Fitting a nanobody to a YprB ribonuclease H-like domain

A protein surface that mixes aromatic side chains, exposed backbone and charged groups poses a chemical problem: a binder must cover the nonpolar parts without leaving polar groups buried and unpaired. The target here, a bacterial YprB ribonuclease H-like domain-containing protein, offers such a site across its helices and loops. Every structure and outcome below is computed by modelling, and none is measured.

Target: MEKSKNILVLDVETQKSFKEIGKSKAMSLSKLKVSVVCTYDYLPGEYASYEEKDMVKFEQRLQTADLLVGFNIRRFDMAVLQPYLFKTVDQLPVLDLLDDIEKARGHRASLDSVARATVKEGKSGDGVEALVLFKEGRMEELKKYCLDDVRLTKNVYEYGCREGKVYFTSTWDFKTYEIPVNWKQATSEFLQRKSALKTDFPTSLF

Starting nanobody: QVQLQESGGGLVQAGGSLRLSCAASGNILSTNPAGWYRQAPGKEREFVAAISLASNTVYADSVKGRFTISRDNAKNTVYLQMNSLKPEDTAVYYCASDNGTYWGQGTQVTVSS

Both chains are numbered sequentially, without an antibody numbering scheme. At the start, binder residues P33, A50, S52 and V58 gather around the target's F86, while the backbones of L53 and A54 in CDR2 hydrogen-bond to that of the target's P83. Edits are always in the binder, and each mutant is compared with the running best, initially this design.

The first mutant combines V58F, D98E and N99S. V58 rests against the target's V56 and F86, D98 has no lasting partner, and N99 grazes the target's T199. The mutant ranks far lower, with no reliable binding geometry. Phenylalanine may crowd the space at 58, but the edits cannot be separated.

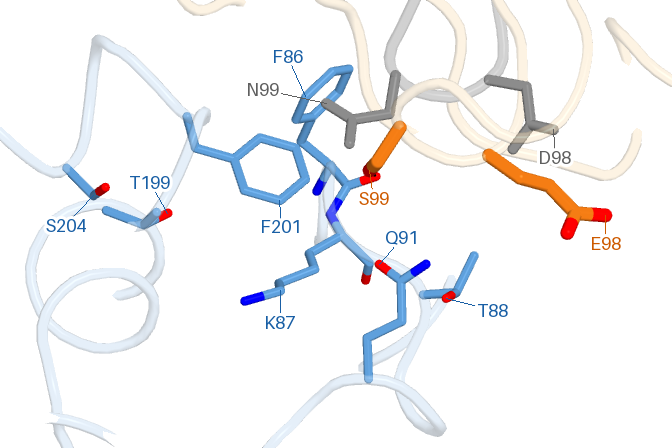
N99S and D98E near the target's F86, K87, T88 and T199, with old side chains gray, new ones orange and target residues blue. The close-ups each come from a single predicted structure, whose polar contacts are dashed; the description keeps to bonds found in a majority of the models.

T101P replaces a CDR3 threonine that makes no consistent contact with the target. It is predicted to destabilize the complex greatly, leaving the nanobody's placement uncertain. No lost side-chain contact explains this; proline may alter the loop's shape in this sequence.

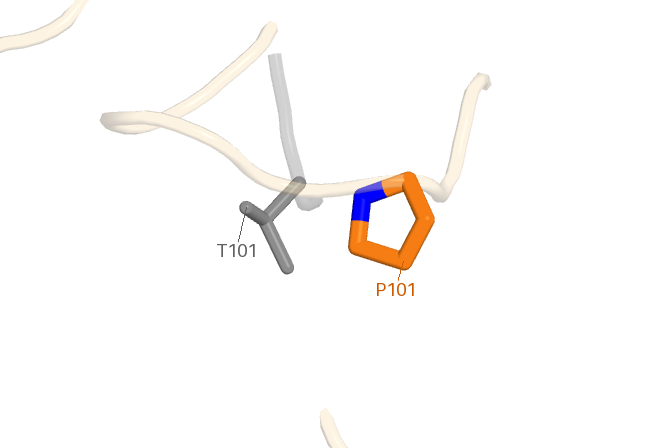
T101P, with no target residue close enough to be drawn.

Next, T101P is paired with A54R. Besides its backbone hydrogen bond, A54 lies against the target's P83 and Y84. The pair ranks lower, again without a dependable pose. The drop is smaller than with proline alone, hinting that arginine offsets some of the cost.

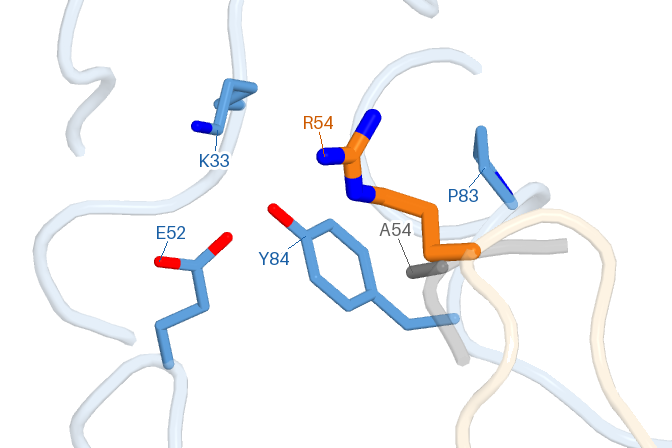
A54R near the target's K33, E52, P83 and Y84.

P33D changes the CDR1 proline that leans on the target's F86. This mutant ranks much lower and has no well-defined docking. A carboxylate is costly to strip of water and probably makes a poor neighbour for an aromatic ring.

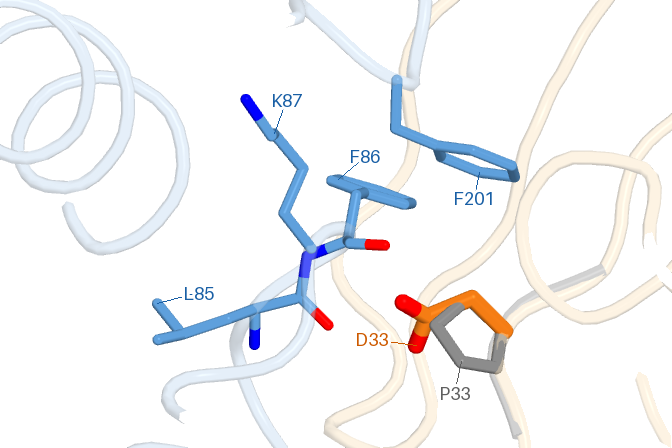
P33D, laid onto the earlier design's pose, near the target's L85, F86 and K87.

A54R returns with D98N, changing the alanine beside the target's P83 and Y84 and the unpartnered aspartate. Together they are predicted to stabilize the complex, and the mutant becomes the running best. R54 keeps alanine's contacts, reaches the target's K33 and hydrogen-bonds to the backbone of its S30. N98 only brushes the target's F206. Arginine's reach is a plausible benefit, though removing the negative charge at 98 may also matter.

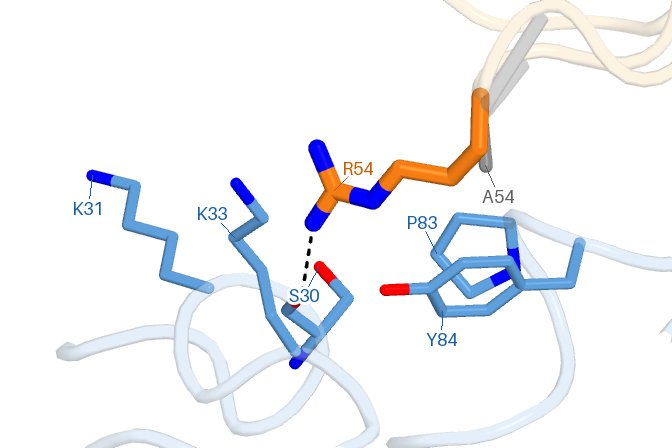
A54R among the target's S30, K33, P83 and Y84.

G100D adds a charged side chain where glycine skims the target's L205 and F206. The result ranks lower. D100 finds no stable partner and the nanobody shifts, gaining some contacts elsewhere but losing the bond from R54 to the target's S30. The loop may need glycine's flexibility, or the nonpolar neighbours may disfavor a charge.

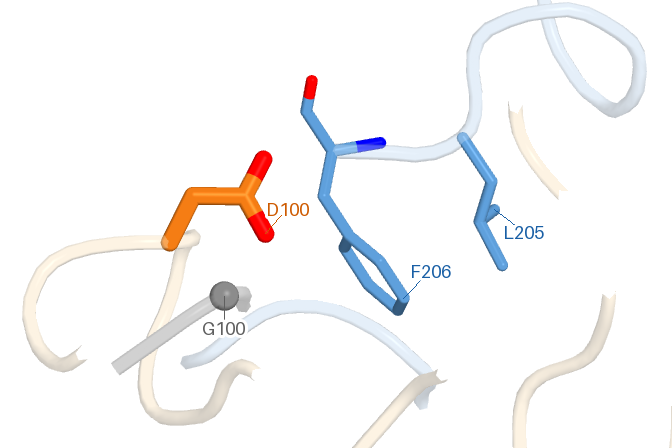
G100D near the target's L205 and F206.

S52N lengthens a serine that sits against the target's Y84 and F86. The mutant ranks higher and replaces the running best. N52 retains both contacts and adds a hydrogen bond to the Y84 backbone, suggesting that its amide reaches a polar group that serine does not. The pose also moves: R54 trades its bond to the target's S30 for a salt bridge with E52, close to the like charge of K33, and binder F47 meets the target's L205.

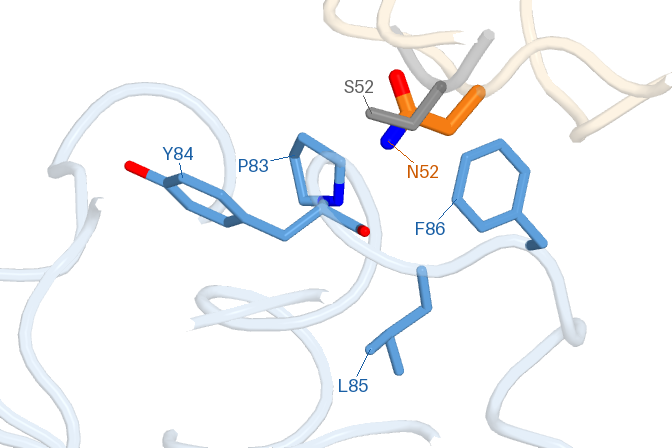
S52N beside the target's P83, Y84, L85 and F86.

N99P alters an asparagine that now touches the target's K87 and T88 and hydrogen-bonds to the T88 backbone. The edit is predicted to destabilize the complex. P99 gives up these contacts and rests on the target's F201 instead. Proline cannot donate a hydrogen bond and constrains the loop, either of which could account for the loss.

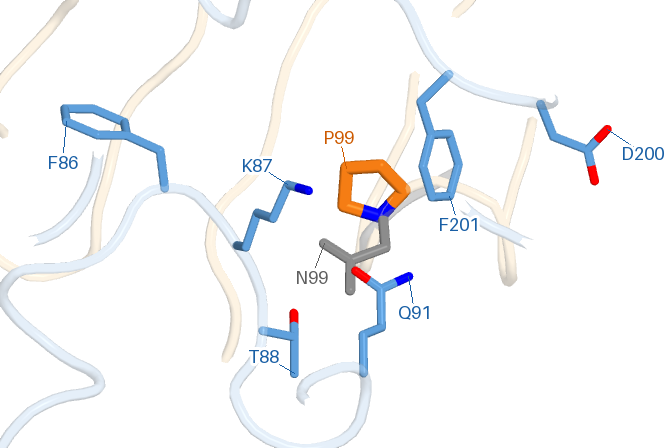
N99P near the target's K87, T88 and F201.

Another mutant combines I51F, V58L and N99S. I51 scarcely meets the target's F86, V58 now contacts F86 and F206, and N99 holds K87 and T88. The ranking is essentially unchanged, so the running best stays. F51 remains peripheral, L58 touches the target's F86 and L205, and S99 preserves the bond to the T88 backbone, although binder N98 loses its own bond to T88. The replacements appear to do much the same jobs as the originals.

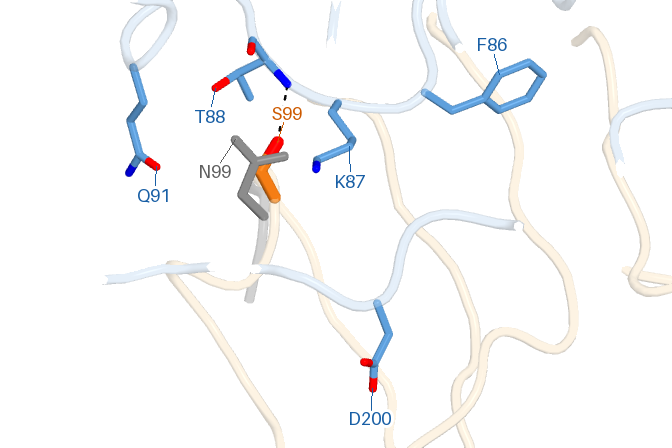
N99S near the target's F86, K87 and T88.

N52Y and L53F put aromatic rings into CDR2, where N52 bonds to the target's Y84 backbone and L53 lies on its P83. The predicted complex is strongly destabilized, and no trustworthy pose emerges. The rings may be too bulky for this close approach, though either edit could be responsible.

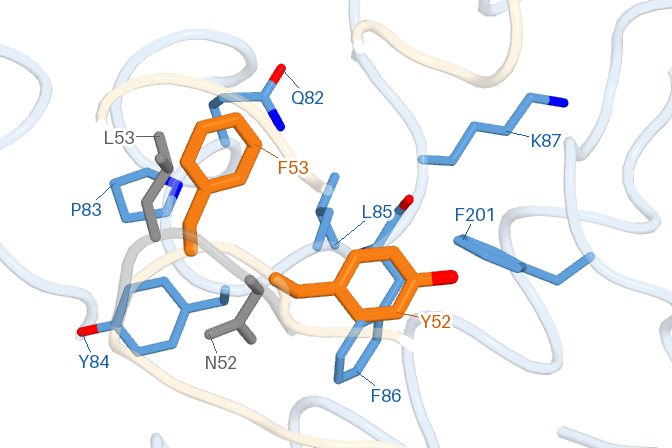
N52Y and L53F, laid onto the earlier design's pose, near the target's P83, Y84 and F86.

N52D, R54E and N99E make three contact positions acidic. N52 and N99 bond to the target's backbone at Y84 and T88, and R54 pairs with its E52. This combination ranks far lower, with its placement unresolved. Carboxylates cannot donate hydrogen bonds to backbone carbonyls, and E54 would probably repel the target's E52.

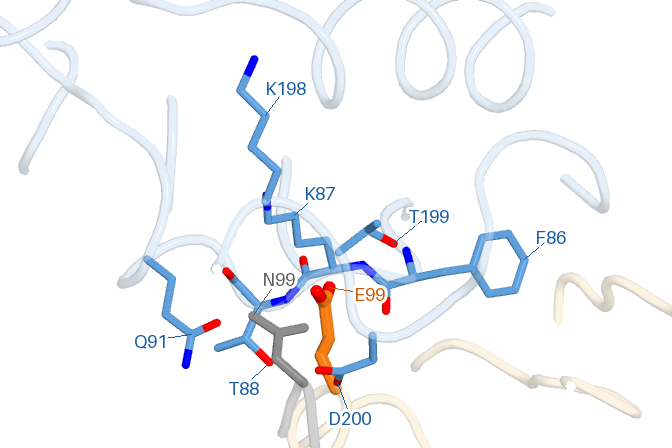
N99E, laid onto the earlier design's pose, near the target's K87, T88 and K198.

N56I, N98V and T101P come next. N56 only grazes the target's F86, N98 hydrogen-bonds to its T88, and T101 remains without a partner. The set is predicted to stabilize the complex, and all three edits enter the running best. I56 nestles against the target's M55, Y84 and F86, and V98 also meets F86. In the shifted pose, R54 leaves the target's E52 and K33 to bond with the backbone of S30 and L32, while N99 bonds to that of F86. Better nonpolar coverage is the likely gain, but no edit earns individual credit. P101 still has no steady contact, so its earlier cost seems to depend on the surrounding sequence.

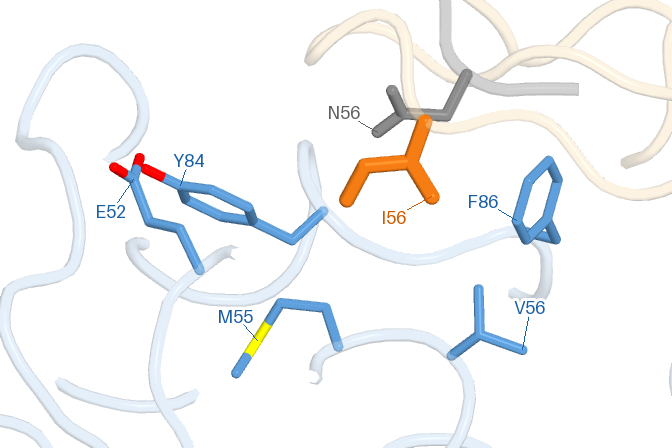
N56I among the target's M55, V56, Y84 and F86.

P33V revisits the proline against the target's F86. The mutant ranks about level, and proline is kept. Valine makes the same contact; set beside the aspartate result, this suggests that compact nonpolar character matters more here than proline's ring.

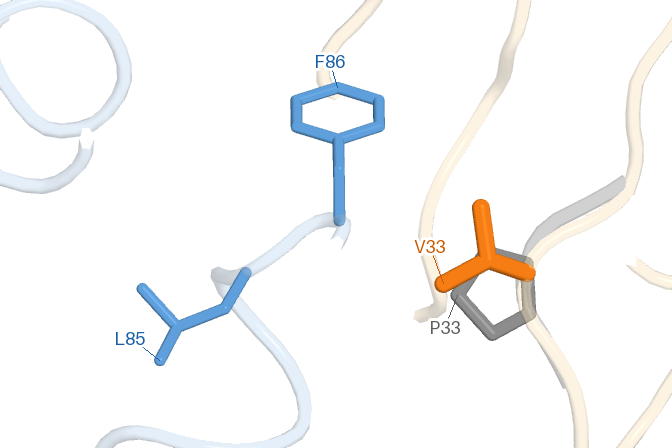
P33V beside the target's L85 and F86.

I51R and Y59F change an isoleucine at the fringe of the target's F86 and a tyrosine with no persistent target contact. They rank lower. Neither gains a partner, and R54 loses its bond to the target's L32 backbone. An indirect disturbance of CDR2 is possible, but the contacts say little about the cause.

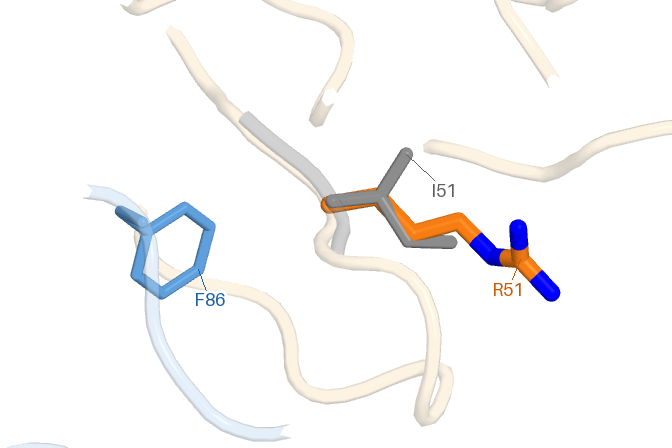
I51R near the target's F86.

A50R, R54I and N99S are tried together. A50 abuts the target's F86, R54 bonds to its S30, L32, P83 and Y84, and N99 bonds to the F86 backbone and touches K87. The predicted destabilization is large, and no credible pose remains. Arginine may not fit at 50, and isoleucine lacks the polar side chain used at 54. Serine at 99, tolerated in an earlier combination, is a less likely culprit.

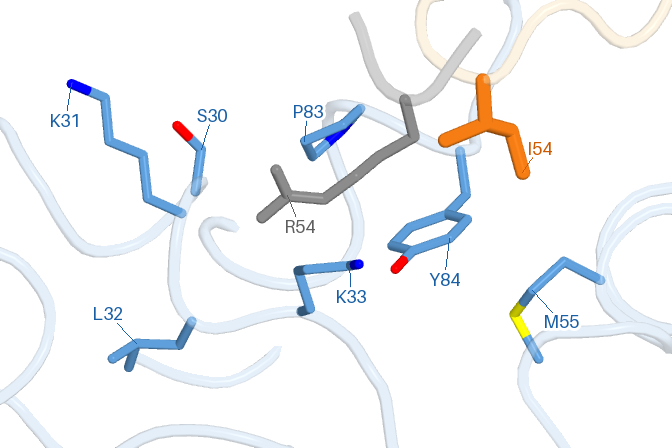
R54I near the target's S30, L32, P83 and Y84.

The best design overall carries S52N, A54R, N56I, N98V (by way of D98N) and T101P. It ranks far higher than the start, and its interface is predicted with confidence.

Final nanobody: QVQLQESGGGLVQAGGSLRLSCAASGNILSTNPAGWYRQAPGKEREFVAAINLRSITVYADSVKGRFTISRDNAKNTVYLQMNSLKPEDTAVYYCASVNGPYWGQGTQVTVSS

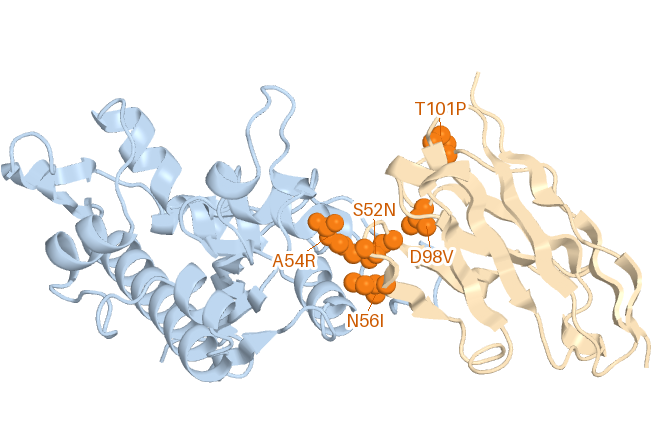
The whole final complex, with the target pale blue, the binder pale orange and side chains that differ from the start as orange spheres.

The predictions favor a binder that surrounds the target's F86 with small or medium nonpolar side chains: proline or valine at 33, alanine at 50, isoleucine at 56, and valine at 58 and 98. Around this patch they favor hydrogen bonds to the target's backbone, from asparagine at 52 to Y84, arginine at 54 to S30 and L32, and a small polar residue at 99 to the loop from F86 to T88. The binder's main chain at 53 and 54 should stay paired with the target's P83. They disfavor aspartate at 33 or 100 and proline at 99. With less certainty, because the edits came in groups, they also disfavor aromatic bulk at 52, 53 or 58, arginine at 50 or 51, and acids in place of the hydrogen-bond donors.